A tryptophan in a loop of the target, a STAS domain-containing protein, sits between the strand residues and the helical residues that make up this site. The binder is an antibody Fv. All structures and binding effects here are computed from a prediction model's assessment of the interface, not measured.

Target sequence: MRRQPPQGPQLAEPSDSRLVIDVKRTPDGSTALLLTGEFDVHTVNSLSDTIVTLIESDTRCLRLDLSGVTWCDNGSLYTLLGLKEAVGAADGYLALSWTGWPVAQAIARNRLWQLLRR

Starting Fv: VH: EVQLVESGAEVKKPGSSVKVSCKASGYTFDDYYMLWVRQAPGQGLEWMGGINYYDGNAYYAQKFQGRVTITADESTSTAYMELSSLRSEDTAVYYCARMDLFEYKGMDVWGQGTTVTVSS VL: QSALTQPASVSGSLGQSVTISCTGTSSDVGYYDSVSWYQQHPGKAPNLMIYETKRRSGVSNRFSGSKSGNTASLTISGLQAEDEADYYCSSPGLGIALVFGGGTKLTVL

Predicted starting complex, target first:
């Protein structure tokens, strides 16, 4: 199946093969981030860097698809919550579309239900 | 103009497989998930799984893992759902439906439904 | 077992209003920010009416959605004969899940 990002900047080129972040944008600024692989405290910086780059290019509405995540630790969820708050402070939002099972279990384990809200 | 057209009705024996197709037209295929929902006679709607056309990843409801395979052919804008090891309880109407990849807007376009009957 | 609970049936007379509820079975889940509503006539595919609290483009303003706590509601005002159908709520679940309520049969008297 096709895994190549659309033409345009490749914001999340993996030098860290454990997490791949695919960025899909529409001309009107809607942006989806699709994560594949391991989402943990050692890979979460790739997501942070991607989001910062998008905010700097005036993206404010972000949808995060975590269904491709195969592993999720507790620390990365707290970083994700912080990223959600930071995007909100920039007058945007970061919302989850699919959590996938590893992320869902981590959310439940830590009772981080606010990650599912807008 | 946006359309999802499913393949025709199927009659199957227990233990066999069925593969339902869903051809999409009138929109940008890569901007949506394609989802599969079934409805047994007199029963409610049940989500089975879906596929993200952009990255090709398929997703499955836990109840169906191991029995369902969802694929897509981008060149023909067609998604497929194959359900194996059929039982009489799999008699249902099988719908495809699209869902926006960028914002939750529900399932705004549905196929007409494919009736699958499993009988001996 | 559905995580979203709907009444099995509701009824109303022509011109009246009815409300169909959709209640989550766990207050910890929070999925009701993303609730959608579908109308299904016999032998037809479901038709999206409301997503979150917003009406789908082209849907009559007689249909409205709301949410309070763990309960989403679909209100249909000015009931017409054509409103007689099954109505389903739906919400994303944890993991890779899309959850439907059990459905509500609306009878127009």
């Amino acid at each position: 199946m096709r895994r190549q990002p659309p033409q345009g900047p490749q914001l999340a080129e993996p030098s860290d093969s454990r997490l791949v972040i695919d960025v899909k944008r529409t001309p009107d600024g809607s942006t989806a981030l699709l994560l594949t692989g391991e989402f943990d405290v050692h890979t979460v910086n790739s997501l942070s860097d991607t989001i910062v780059t998008l905010i700097e290019s005036d993206t404010r509405c972000l949808r995060l698809d975590l269904s491709g995540v195969t592993w999720c630790d507790n620390g990365s969820l707290y970083t994700l919550l912080g990223l959600k708050e930071a995007v909100g402070a920039a007058d945007g939002y970061l919302a989850l579309s699919w959590t996938g099972w590893p992320v869902a279990q981590a959310i439940a384990r830590n009772r981080l239900w606010q990650l599912l809200r807008r | 103009e946006v359309q999802l057209v499913e393949s025709g009705a199927e009659v199957k024996k227990p233990g066999s497989s069925v593969k339902v197709s869903c051809k999409a037209s009138g929109y940008t295929f890569d901007d949506y998930y394609m989802l599969w929902v079934r409805q047994a006679p007199g029963q409610g709607l049940e989500w089975m799984g879906g596929i993200n056309y952009y990255d090709g990843n398929a997703y499955y409801a836990q109840k169906f893992q191991g029995r369902v395979t969802i694929t897509a052919d981008e060149s023909t804008s067609t998604a497929y759902m194959e359900l194996s090891s059929l039982r009489s309880e799999d008699t249902a109407v099988y719908y495809c439906a699209r869902m926006d990849l960028f914002e939750y807007k529900g399932m705004d376009v549905w196929g007409q439904g494919t009736t699958v009957t499993v009988s001996s | 077992q559905s995580a979203l609970t709907q009444p099995a049936s509701v009824s109303g007379s022509l011109g009246q209003s009815v409300t169909i509820s959709c209640t989550g079975t766990s207050s910890d889940v929070g999925y009701y920010d993303s609730v959608s509503w579908y109308q299904q006539h016999p032998g037809k595919a479901p038709n999206l009416m409301i997503y979150e609290t917003k009406r789908r483009s082209g849907v009559s303003n007689r249909f409205s959605g709301s949410k309070s706590g763990n309960t989403a509601s679909l209100t249909i005002s000015g009931l017409q004969a054509e409103d007689e159908a099954d109505y389903y709520c739906s919400s994303p679940g944890l993991g890779i899940a899309l959850v439907f309520g059990g459905g509500t049969k609306l009878t127009v008297l």

H: and L: mark the binder's heavy and light chains, and target residues have no prefix. Numbering is sequential along each chain.

In the starting model, that tryptophan, W98, rests against H:Y33 and H:M99. H:Y54 and H:F102 cover the strands around K24, L:L94 meets the helical residues W113 and L116, and the backbone of L:G95 hydrogen-bonds to T99 and G100. Each design is compared with its parent, the best design up to that point.

## Design 1: L:A97S

Relative to the parent, L:A97S is predicted to favor complex formation. This CDR-L3 position only grazes W98, whether it holds alanine or serine, so its own contacts don't explain the gain. Elsewhere, H:E103 picks up a salt bridge with R118. The edit is carried forward.

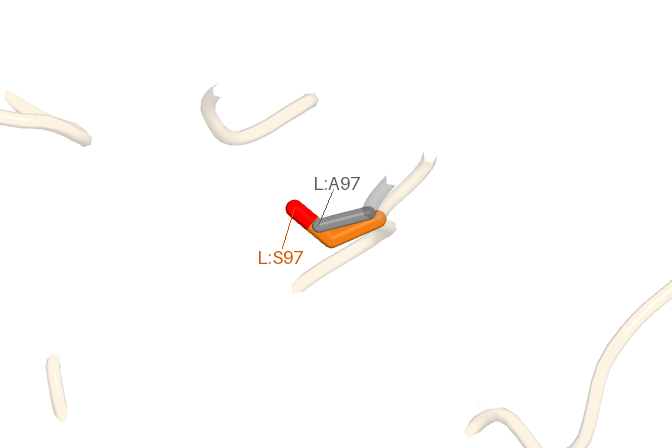
L:A97S, with the old side chain gray and the new one orange; target residues, blue in these close-ups, are too distant to appear here. Dashes in these pictures mark polar contacts in a single prediction; a bond that most other predictions lack is treated as absent in the text.

## Design 2: L:L94N

L:L94N appears to impair predicted binding severely. The CDR-L3 leucine nestles against A104, W113 and L116, whereas asparagine holds no consistent contact and the Fv adopts a different pose. A polar amide is probably a poor match for this hydrophobic patch. Leucine stays.

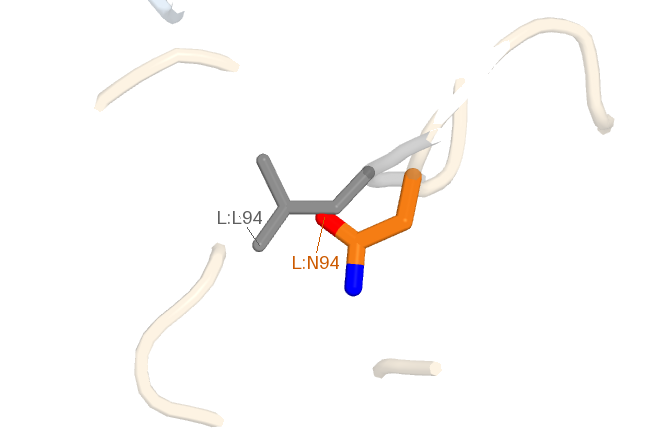
L:L94N, with the old binder laid onto the new pose and no target residue near enough to draw.

## Design 3: H:F102Y

H:F102Y likely disfavors complex formation in the model. In CDR-H3, phenylalanine lies across K24, T26, S30, T31 and A32. Tyrosine adds a hydrogen bond to K24 but gives up S30 and T31, and the H:E103 bridge to R118 goes too. Accommodating the hydroxyl may cost more packing than the bond repays, and the edit is dropped.

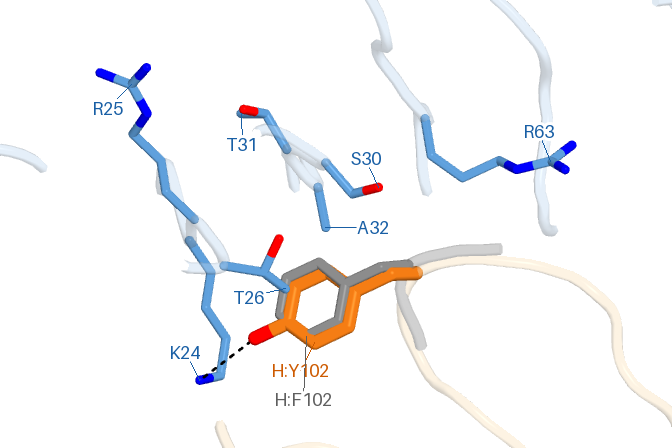
H:F102Y among target residues including K24, T26, S30, T31 and A32.

## Design 4: H:D30Y

For the H:D30Y variant, predicted binding deteriorates sharply. The parent's CDR-H1 aspartate forms a salt bridge with K24, which a neutral ring cannot replace. That is a plausible cause, but the variant cannot be placed reliably on the target, so its contacts are unknown. Aspartate is retained.

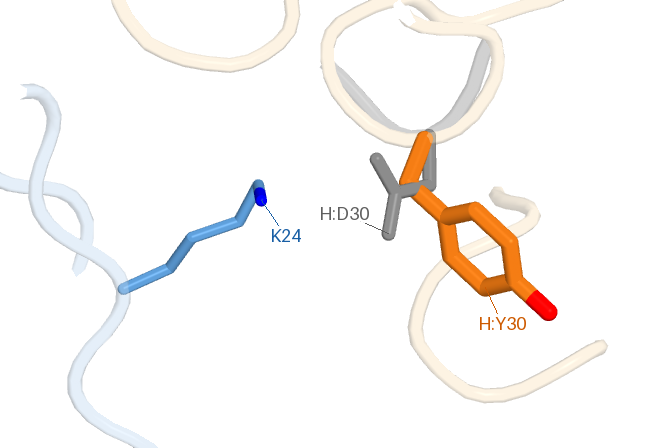
H:D30Y beside K24, with the variant laid onto the parent's pose.

## Design 5: H:E103D

The computed binding outlook for H:E103D is likely neutral. This CDR-H3 glutamate pairs with R118, and aspartate pairs with both R63 and R118. A close approach between the positive charges of L:K54 and R118 also disappears. Those apparent benefits bring no clear gain, suggesting that either acid serves. The parent is unchanged.

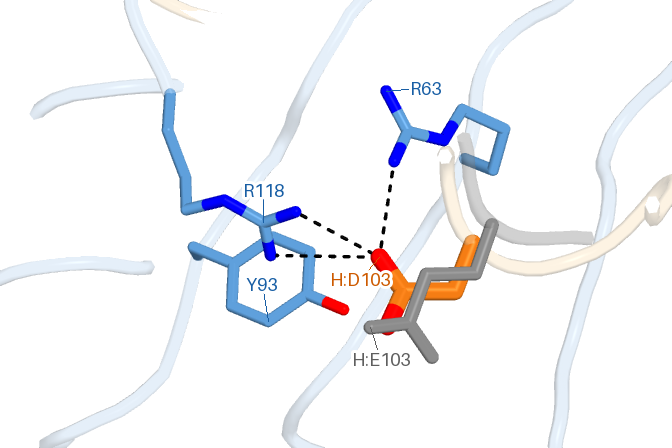
H:E103D with target residues R63, Y93 and R118.

## Design 6: L:Y32I

Against the parent, L:Y32I seems to strongly disfavor the modelled complex. The CDR-L1 tyrosine leans on L116, while isoleucine finds no lasting partner. Also lost are the L:Y31 contact with W113 and the bonds from L:D33 and H:E103 to R118. The ring may both reach the target and support its neighbors in a way a shorter, branched side chain cannot. Tyrosine stays.

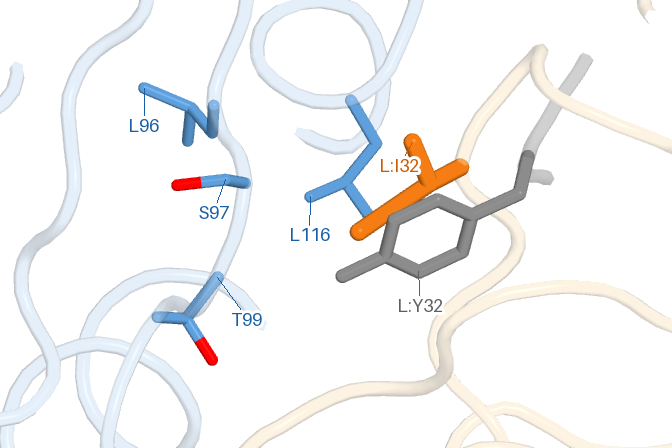
L:Y32I with target residues L96, S97, T99 and L116.

## Design 7: H:D55N

H:D55N appears to improve predicted binding. Both side chains merely brush L34 from CDR-H2, so no new contact accounts for the result. One possibility is that a neutral amide is easier than a charge to place beside a leucine, on a surface that also carries the acids D22 and D65. The edit joins L:A97S in the parent.

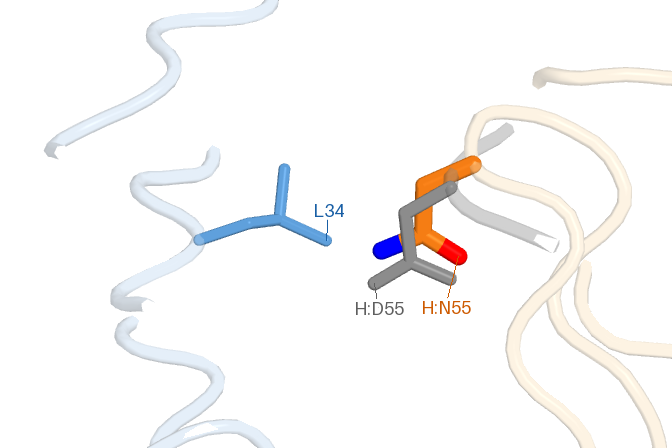
H:D55N beside target residue L34.

## Design 8: L:L94G

L:L94G is expected to disfavor complex formation heavily. Leucine's packing against A104, W113 and L116 dwindles to glancing contact with T99 and L116. New packing appears elsewhere, on W98 and W101, while the H:Y54 bond to D22, the H:E103 bridge and the L:Y31 contact with W113 vanish. Together with the asparagine result, this points to a need for hydrophobic bulk, and leucine is kept.

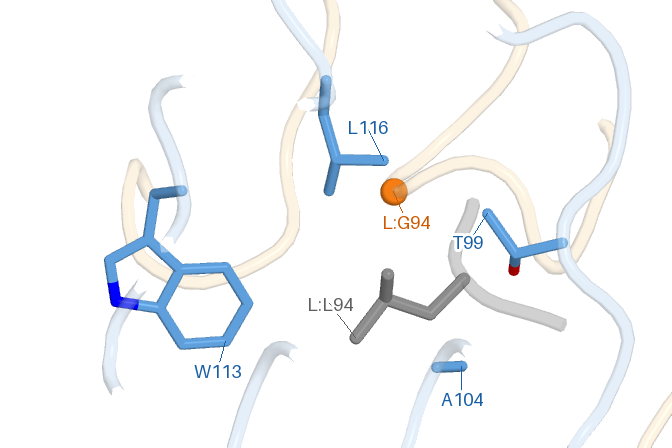
L:L94G with target residues T99, A104, W113 and L116.

## Design 9: H:E103G

With H:E103G, modelled binding probably deteriorates. Glycine gives up the salt bridge to R118 and only skims R63, and neighboring H:F102 loses T31. New bonds from L:E52 to R63 and from H:Y33 to W98 evidently don't compensate. Since aspartate is tolerated, the missing charge is a likely cause, though a floppier loop could contribute. Glutamate remains.

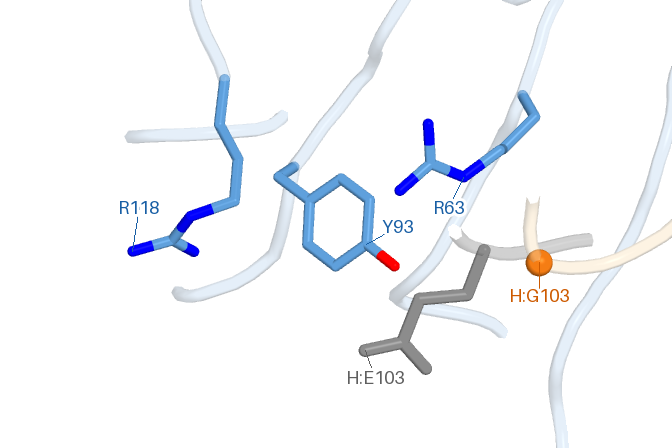
H:E103G with target residues R63, Y93 and R118.

## Design 10: L:D33Y

The predicted binding outlook for L:D33Y is negative. The CDR-L1 aspartate touches R117 and hydrogen-bonds to the backbone of R118. Tyrosine lies against L116 and R117 without that bond, while L:Y32 loses L116 and H:E103 loses its bridge. The new ring may compete with its neighbor for the same surface. The edit is not kept.

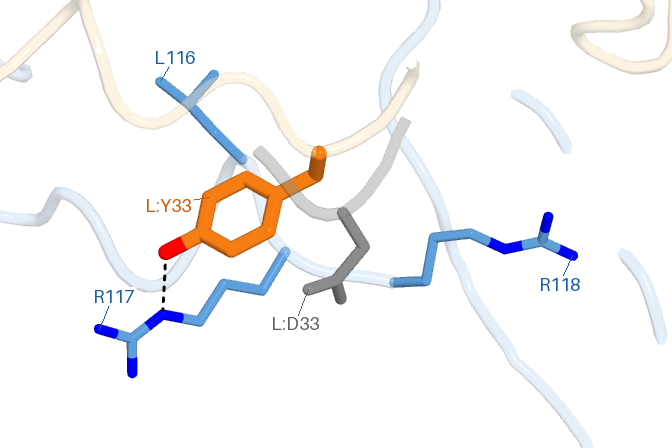
L:D33Y with target residues L116, R117 and R118.

## Design 11: H:Y59H

Compared with the parent, H:Y59H is predicted to disfavor complex formation greatly. Histidine preserves this CDR-H2 position's packing against S67 but not its hydrogen bond to that serine, probably because the smaller ring lacks the reach of tyrosine's hydroxyl. H:Y33 gains a hydrogen bond to W98 without rescuing the design, so tyrosine stays.

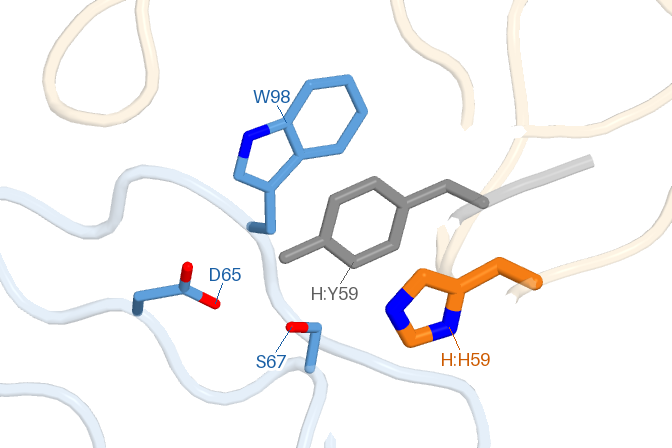
H:Y59H with target residues D65, S67 and W98.

## Design 12: H:M99F

H:M99F appears to impair computed binding badly. Methionine in CDR-H3 fits against W98, but phenylalanine makes no stable target contact, and L:I96 also loses W98. Hydrogen bonds gained from H:Y33 to W98 and from the H:F102 backbone to R63 don't offset this. A flexible chain presumably fits where a rigid ring cannot, and methionine is retained.

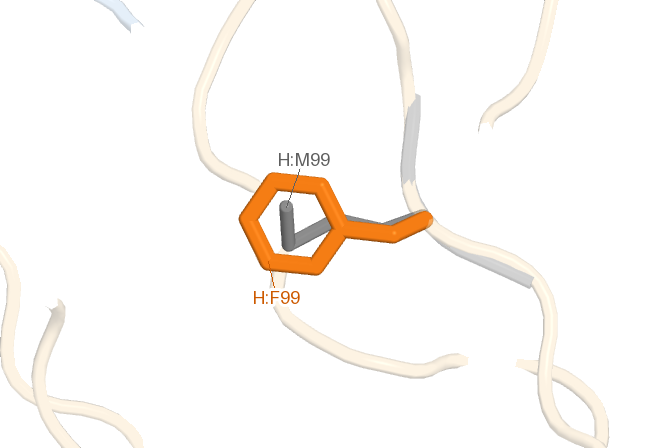
H:M99F, with the old binder laid onto the new pose and no target residue within drawing range.

## Design 13: L:Y31G

L:Y31G likely favors complex formation in the model. The CDR-L1 tyrosine rests on W113, whereas glycine has only faint contact with W113, L116 and R117. Across the interface, H:W47 and H:Y59 now pack against W98 and H:Y59 bonds to D65, while L:I96 leaves W98 and G100. Removing the ring may let the Fv settle better around W98. The edit is carried forward.

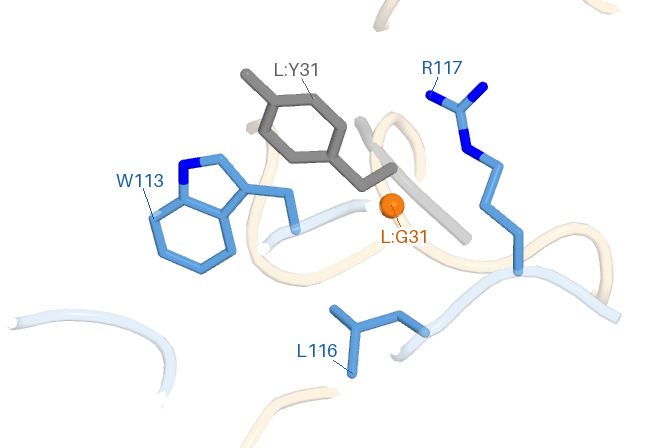
L:Y31G with target residues W113, L116 and R117.

## Design 14: L:G31D

For L:G31D, binding is predicted to deteriorate. Aspartate turns glycine's light touch on R117 into packing and a salt bridge. H:Y33 gains a bond to S97 and L:I96 regains G100, but framework residue H:W47 comes off W98. As with tyrosine here, a good local contact may come at the expense of the overall fit. Glycine stays.

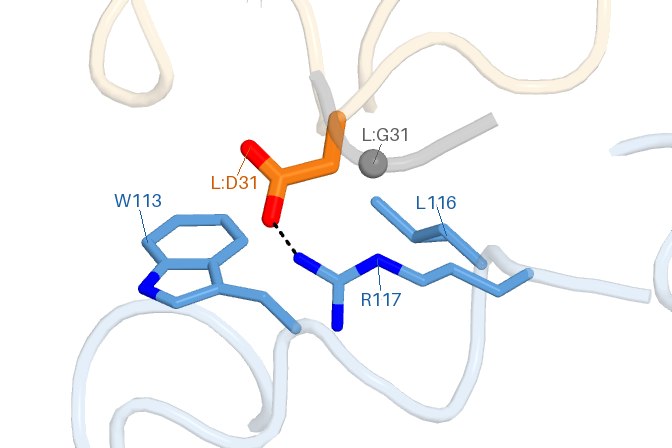
L:G31D with target residues W113, L116 and R117.

## Design 15: L:D33E

The modelled binding outlook for L:D33E is strongly negative. Glutamate keeps the charge but lies against R117 instead of bonding to the R118 backbone. L:S26 loses W113, L:Y32 loses L116 and H:W47 loses W98, although H:Y59 regains its bond to S67 and L:I96 its contact with G100. With tyrosine also disfavored, aspartate's short reach seems to matter. The edit is dropped.

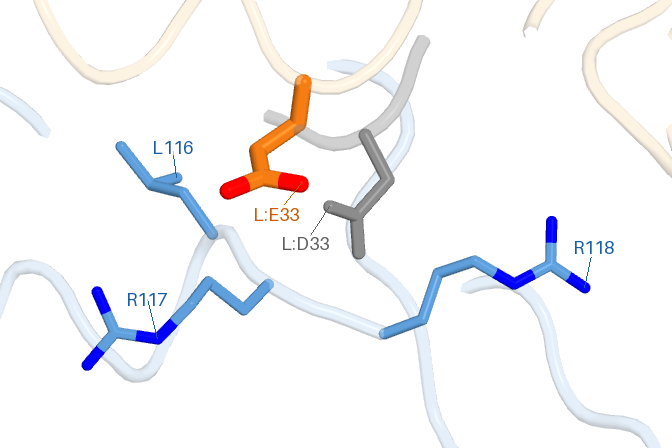
L:D33E with target residues L116, R117 and R118.

## The resulting design and what the target favors

The best design combines L:A97S, H:D55N and L:Y31G. It has a confidently modelled interface and is predicted to bind far better than the start.

Final Fv: VH: EVQLVESGAEVKKPGSSVKVSCKASGYTFDDYYMLWVRQAPGQGLEWMGGINYYNGNAYYAQKFQGRVTITADESTSTAYMELSSLRSEDTAVYYCARMDLFEYKGMDVWGQGTTVTVSS VL: QSALTQPASVSGSLGQSVTISCTGTSSDVGGYDSVSWYQQHPGKAPNLMIYETKRRSGVSNRFSGSKSGNTASLTISGLQAEDEADYYCSSPGLGISLVFGGGTKLTVL

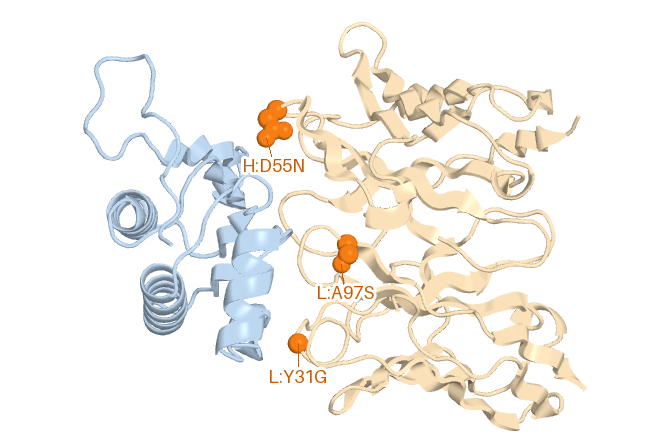
The whole final complex, with the target pale blue, the binder pale orange and side chains that differ from the start as orange spheres.

Around W98, the predictions favor a flexible methionine at H:M99 among the aromatics H:Y33, H:W47 and H:Y59, with the last able to hydrogen-bond to S67 or D65. The L:G95 backbone holds the adjoining T99 and G100. The helical patch calls for hydrophobic bulk at L:L94 and a ring at L:Y32. On the strands, the preferences are phenylalanine at H:F102 and an acid at H:D30 facing K24.

Near R118, the models favor aspartate specifically at L:D33. Either acid suits H:E103, although in the final model it is L:E52 that bridges to R118. Where contact is faint, they prefer the small or neutral L:G31, L:S97 and H:N55.

The predictions argue against stripping out hydrophobic packing, putting rings in place of the acids or methionine above, and assuming that a conservative swap is safe. An added hydrogen bond or salt bridge is not enough to expect tighter binding when packing is lost along with it.